# Shaping a minibinder against the regulatory protein AsnC

The target is AsnC, a bacterial transcriptional regulator.

Target sequence: MAVDELDTRILRLLLEQPRTSVREYARVLGIARGTLQARLDRMERDGVITGTGPFLSPAALGHPVLAFVHIEVTQGHLDEVGDALAAVPEIIEAFSITGGGDLLTRVAARDNGHLEDVIQRLIQLPGVVRTRTEMALRERVPHRLLPLVESVGRAAVKEPRETHEPRER

Starting binder, 83 residues: GSTVLSIIITLDEKDGKIERLVITRDSKAKNYKEAILIALDYAEAQDVSLEKLIEDIKKYAPNAKVEIKDNTLTITITDDDLQ

A model of the two together, with the target as the first chain:
């Protein structure tokens, strides 16, 4: 379940050199290909690795306007509204957040007119009471996972793996 | 009356540029698309006087309540102000 130092070195390579072969990863890591494959299989099985793919820029896809849209939903309509969000391509992620009934979305739009059109579609969904829109003005930290992987790796070295889970079993 | 549209703009203390824009829109709010687009466009341009922004928004929402506190402009439209 938890990742160790070798796992984090593998994850680092996958994130930094995603188009390299398993053979080359094993060579760089100084381990047998079978060992690497077993680690990859386990990390996939355990949900550490959830998929592969390129990182994309909404701005380069012609959608440079980024907004965070909080959606207030009538009691009992959260699942219906949440499912409807999946059909809106401009919503690039969405979460139910604390406080019941509320959704937080990340919206990418071509321009301000398009953003307003998207919000208009959201507010017309059955069960939506109100939207609250905040414009993203400047990206301070891009979406990324490599520094988190490195932080986990440093913790694994300083406190070698002993599963210290509270009250399991 | 209850609020149907709220536009909140926070300015940076040092350079006076728009640091934050928050638009709250009730599902009952209609016919305020132009006021919303004005606020969005002014925030994008970053070359705006608040007085000009208020004037332009009031063209479409003449009874909007305007409050300036610290670095924050709040424009509020209630259901009593519907046009």

The site combines a target strand, Val129 to Met135, with a helix spanning Asn112 to Gln124. The binder's second strand pairs with the target strand through backbone hydrogen bonds, while its first helix lies against the target helix.

All structures and binding outcomes here come from computed predictions, not measurements. Each variant changes the binder and is compared with the parent, the best design so far. Residues numbered above 100 always belong to the target.

## 1. p.Thr24Ile

The thing to know about p.Thr24Ile is that it is predicted to weaken the interaction. On the binder's pairing strand, Thr24 rests against target Arg130, and isoleucine also reaches Arg132. Other packing appears too, but binder Arg25 loses its hydrogen bond to Gln120, and Lys33 loses its contacts with Glu116 and Asp117. The added packing may not repay those polar losses. The parent stays.

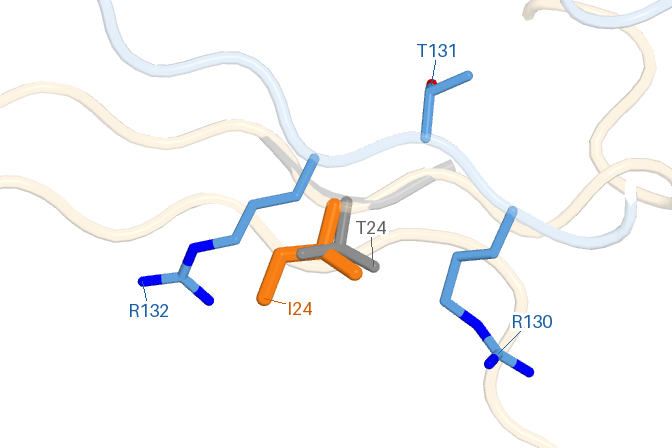
The p.Thr24Ile change, old side chain in gray and new in orange, with target Arg130, Thr131 and Arg132 in blue. Only one of the repeated predictions is pictured each time, with dashes for its possible hydrogen bonds; the discussion ignores those that don't recur across predictions.

## 2. p.Lys33Arg

After p.Lys33Arg, the binder is expected to bind tighter. At this helix position, both side chains lie against target Glu116 and form a salt bridge with Asp117, while binder Leu37 loses contact with Glu116 in the variant. Arginine's broader charged group might suit this acidic patch, but the contacts do not explain the gain. Arg33 is carried forward.

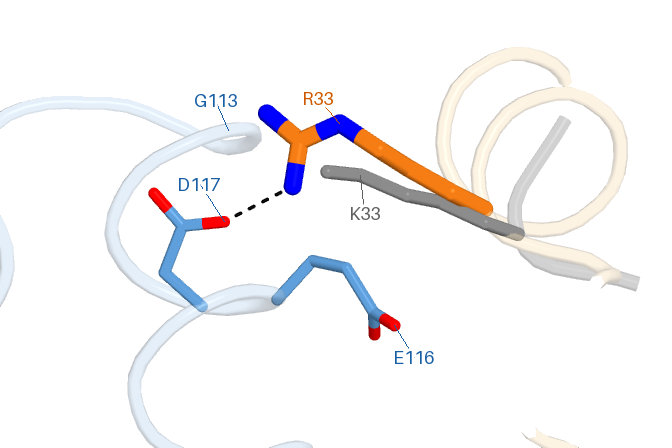
The p.Lys33Arg change beside target Gly113, Glu116 and Asp117.

## 3. p.Arg33Ile/p.Glu44Pro

The pair p.Arg33Ile/p.Glu44Pro weakens predicted binding. Ile33 still touches target Glu116 but cannot form the salt bridge to Asp117. At the end of the binder helix, Pro44 gives up glutamate's hydrogen bond to Asn112. Polar links to Gln120, Val129 and Arg130 also disappear. Lost charge pairing or proline's backbone constraints could be responsible, and neither change is kept.

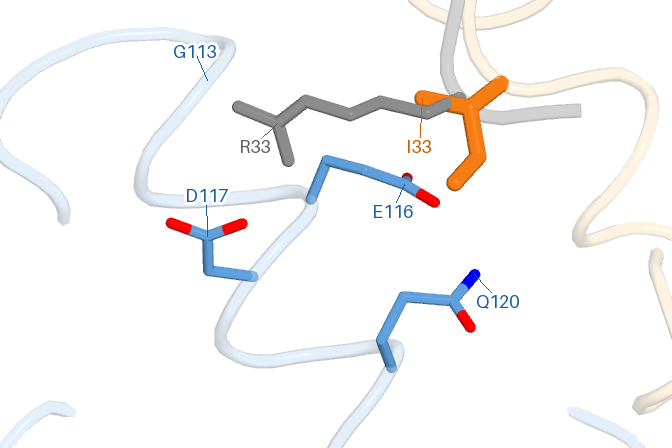
The p.Arg33Ile change with target Gly113, Glu116, Asp117 and Gln120.

## 4. p.Ile23Asp/p.Ser27Ile

Set against the parent, p.Ile23Asp/p.Ser27Ile is far inferior in predicted binding. In the parent, strand residue Ile23 and helix residue Ser27 make backbone hydrogen bonds to target Thr133 and Val129, respectively. The variant cannot be placed reliably, so its contacts are unknown. Aspartate is a poor strand former and may upset the pairing, although Ile27 could contribute. The parent stays.

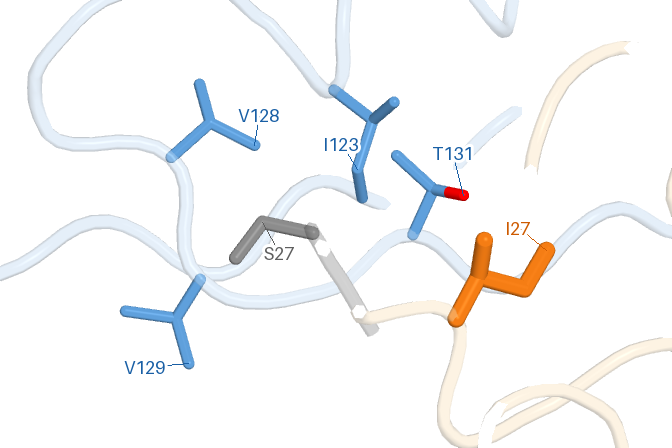
The p.Ser27Ile change, overlaid on the parent's pose, with target Ile123, Val128, Val129 and Thr131.

## 5. p.Arg33Lys/p.Ala45Gly

The thing to know about p.Arg33Lys/p.Ala45Gly is that it leaves the modelled interaction about the same. Lysine retains the Glu116 contact and Asp117 salt bridge, and binder loop position 45 makes no consistent contact either way. Arginine's earlier advantage may therefore depend on context, or glycine may offset its loss. The parent keeps Arg33 and Ala45.

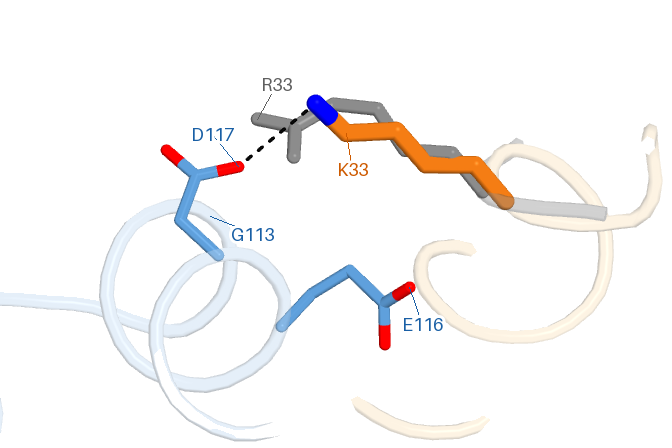
The p.Arg33Lys change near target Gly113, Glu116 and Asp117.

## 6. p.Val22Glu/p.Leu40Asn

After p.Val22Glu/p.Leu40Asn, the binder is predicted to bind more loosely. Strand residue Val22 lies against oppositely charged target residues, Arg132 and Glu134. Glutamate gains a salt bridge to the former but brings negative charge near the latter. On the binder helix, Asn40 still meets Asn112 and Met135, though a polar amide probably suits methionine less well than leucine does. Either cost could matter, and both changes are dropped.

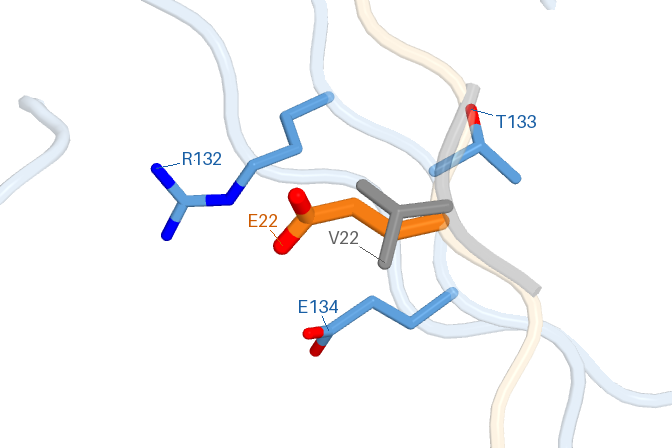
The p.Val22Glu change with target Arg132, Thr133 and Glu134.

## 7. p.Thr10Asn/p.Ala35Ile

The pair p.Thr10Asn/p.Ala35Ile leaves computed binding essentially unchanged. Position 10 lies on the binder's first strand and position 35 in its first helix. Neither engages the target consistently before or after, which probably explains the tolerance. The parent is retained.

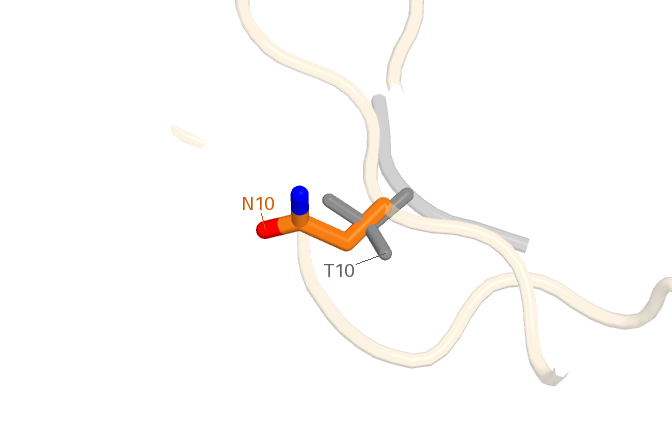
The p.Thr10Asn change, with no target residue near enough to draw.

## 8. p.Leu21His

Compared with the parent, p.Leu21His is far inferior in modelled binding. Leu21, on the pairing strand, only grazes target Thr133, Glu134 and Met135, yet histidine leaves the binder without a dependable placement. A polar ring may fit poorly beside Met135 or disturb the binder's own packing. Light contact does not make a position free to vary. Leu21 stays.

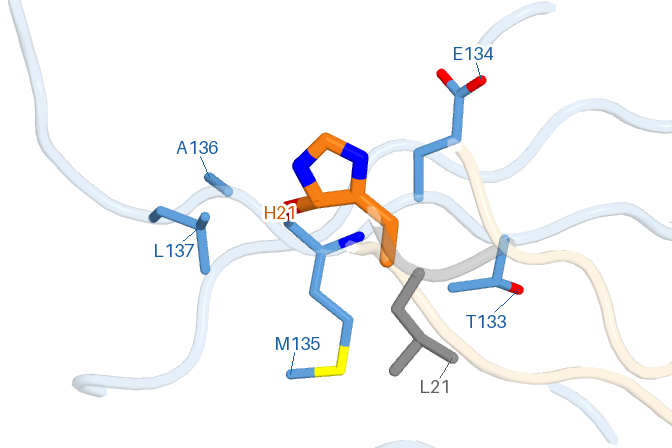
The p.Leu21His change beside target residues Thr133 through Leu137.

## 9. p.Val22Trp/p.Asp41Leu

The thing to know about p.Val22Trp/p.Asp41Leu is that it greatly weakens the predicted interaction. Tryptophan hydrogen bonds to target Glu134 but loses valine's contact with Arg132, and binder Arg20 loses its salt bridge to Glu134. On the helix, Leu41 merely brushes Asn112, where aspartate makes a hydrogen bond. Crowding along the strand and the missing helix bond are both plausible causes. Neither change is kept.

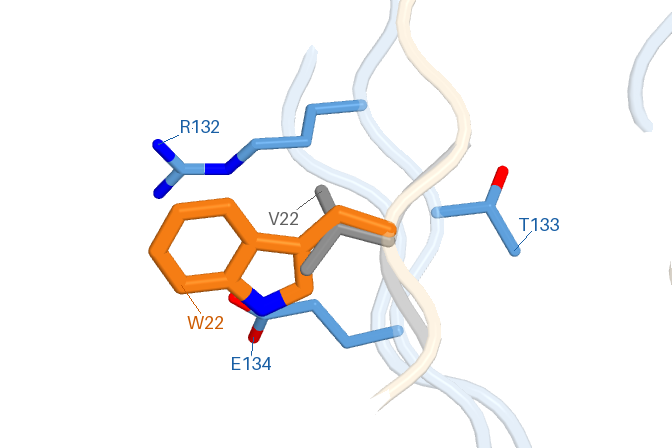
The p.Val22Trp change with target Arg132, Thr133 and Glu134.

## 10. p.Ala29Ile

After p.Ala29Ile, the binder is expected to bind much as before. Helix residue Ala29 has no lasting target contact, and isoleucine only just reaches Gln120. Binder Leu21 gains a backbone hydrogen bond to Met135 while Arg25 loses its bond to Gln120, perhaps an even trade. The parent stays.

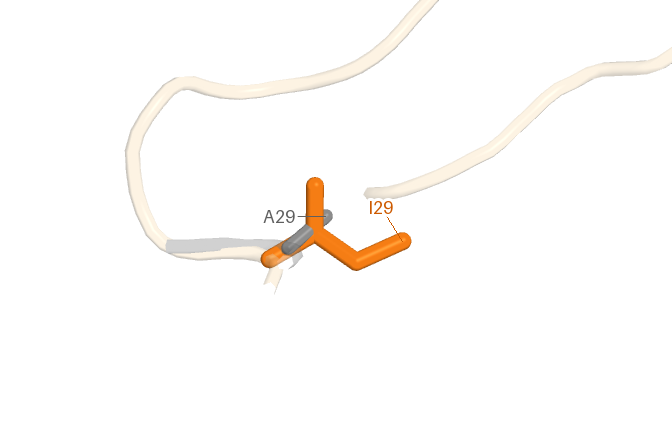
The p.Ala29Ile change, with no target residue within drawing distance.

## 11. p.Arg33Glu/p.Asp41Ser

The pair p.Arg33Glu/p.Asp41Ser weakens modelled binding. Reversing the charge at binder position 33 removes the Asp117 salt bridge and sets a carboxylate near target Glu116. Ser41 loses the hydrogen bond to Asn112, although Leu40 gains contact with Leu115. Repulsion at the acidic patch is a reasonable explanation, but it cannot be separated from the loss at position 41. Both changes are dropped.

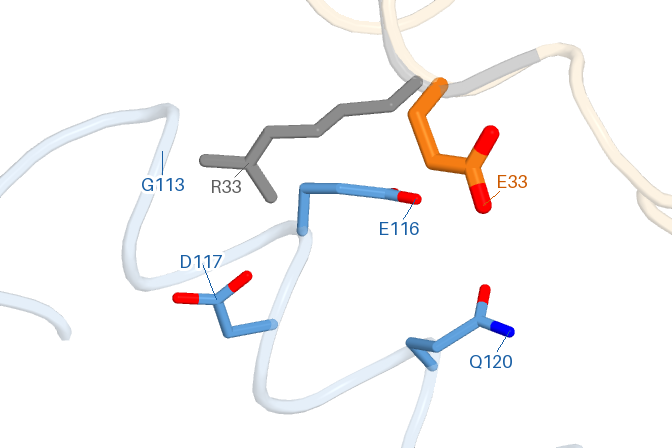
The p.Arg33Glu change with target Gly113, Glu116, Asp117 and Gln120.

## 12. p.Leu21Lys

Set against the parent, p.Leu21Lys shows far poorer predicted binding. Leucine's light contact with target Thr133 through Met135 gives way to a complex too uncertain to interpret. Together with the histidine result, this suggests that large polar or charged side chains are poorly accommodated at this strand position. The parent is retained.

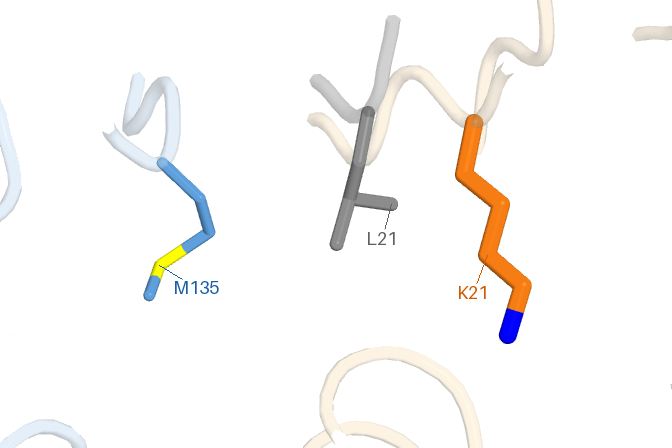
The p.Leu21Lys change, overlaid on the parent's pose, beside target Met135.

## 13. p.Arg25Gln/p.Lys30Glu

The thing to know about p.Arg25Gln/p.Lys30Glu is that it strengthens the predicted interaction. Strand residue Arg25 forms a salt bridge with target Glu116 and a hydrogen bond with Gln120. Glutamine instead hydrogen bonds to Glu116 and adds packing against Ile119, keeping the Ile123 contact and the backbone bond to Thr131. On the binder helix, Lys30 skims Gln120, and Glu30 also skims Gln124.

A neutral amide may suit this partly hydrophobic surface, though neither change is tested alone. Both are carried forward, despite the loss of binder Asp26's salt bridge to Arg130 and Ser27's backbone bond to Val129.

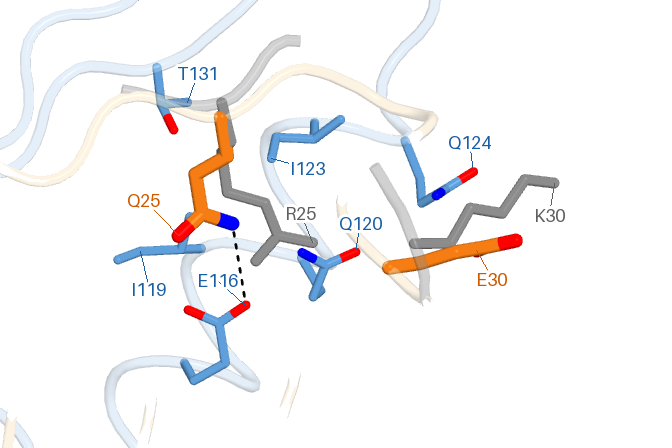
The p.Arg25Gln/p.Lys30Glu changes with target Glu116, Ile119, Gln120, Ile123, Gln124 and Thr131.

## 14. p.Leu21Thr/p.Leu40Met

After p.Leu21Thr/p.Leu40Met, the binder is predicted to bind tighter. Thr21 keeps leucine's contact with target Met135 and adds a backbone hydrogen bond to it. Met40 preserves the contacts with Asn112 and Met135 and also reaches Leu115. Nearby, binder Ala43 settles against Met135, while Glu44 loses its bond to Asn112.

Unlike histidine or lysine, threonine is small and beta-branched, which may favor strand pairing, while flexible methionine may fill the hydrophobic patch better. The credit belongs to the pair, and this variant becomes the parent.

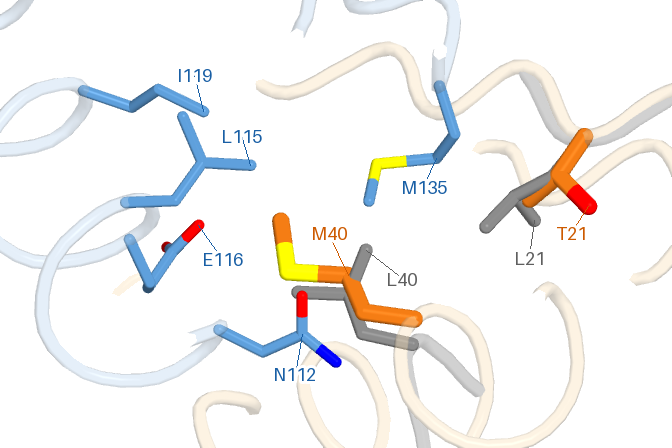
The p.Leu21Thr/p.Leu40Met changes with target Asn112, Leu115, Glu116, Ile119 and Met135.

## 15. p.Ser27Lys/p.Glu44Gln

The pair p.Ser27Lys/p.Glu44Gln leaves predicted binding about unchanged. Where Ser27 hardly reaches the target, lysine lies against Ile123 and hydrogen bonds to the backbones of Ile123 and Val128. At the helix's other end, Gln44 keeps glutamate's faint contacts with target Val65 and Asn112 and brushes Met135. Binder Gln25 loses its Ile119 contact and Met40 its backbone bond to Asn112, possibly cancelling the gains. The parent stays.

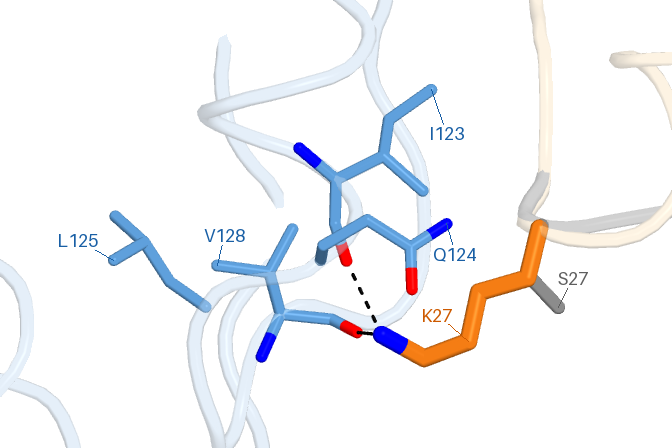
The p.Ser27Lys change with target Ile123, Gln124, Leu125 and Val128.

## The final design and what the target wants

The best design is variant 14, which carries p.Leu21Thr/p.Arg25Gln/p.Lys30Glu/p.Lys33Arg/p.Leu40Met. Its predicted binding is far better than the starting binder's, and its interface is modelled with confidence.

Final sequence: GSTVLSIIITLDEKDGKIERTVITQDSKAENYREAILIAMDYAEAQDVSLEKLIEDIKKYAPNAKVEIKDNTLTITITDDDLQ

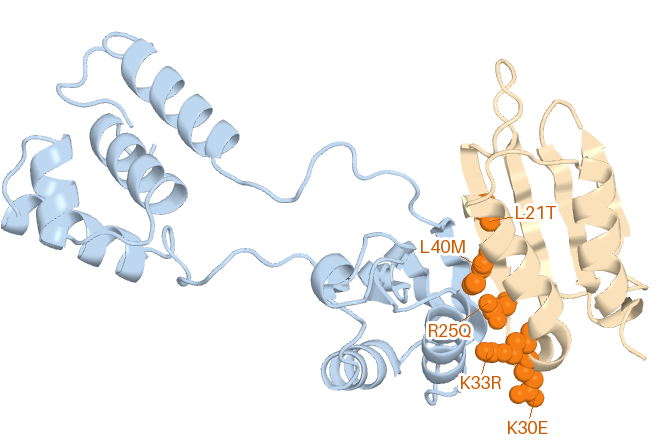
The whole final complex, target pale blue and binder pale orange, with side chains that differ from the start as orange spheres.

The predictions favor a binder strand whose positions 21, 23 and 25 pair through the backbone with target Met135, Thr133 and Thr131. Compact, uncharged strand formers appear to suit positions 21 to 23, here threonine, valine and isoleucine, with Arg20 alongside bridging to Glu134. At position 25, glutamine combines packing against Ile119 and Ile123 with hydrogen bonds to Glu116 and, in the final model, Gln120.

On the binder helix, they favor a positive charge at 33 facing Asp117, a flexible hydrophobic side chain at 40 against Leu115 and Met135, and a hydrogen-bond partner for Asn112 at 41, here aspartate. Ile36, Leu37 and Ala43 supply the surrounding packing.

The predictions argue most clearly against histidine or lysine at 21, and also disfavor isoleucine at 24. Paired changes give less certain warnings against glutamate or tryptophan at 22, aspartate at 23, loss of positive charge at 33, asparagine at 40, leucine or serine at 41, and proline at 44.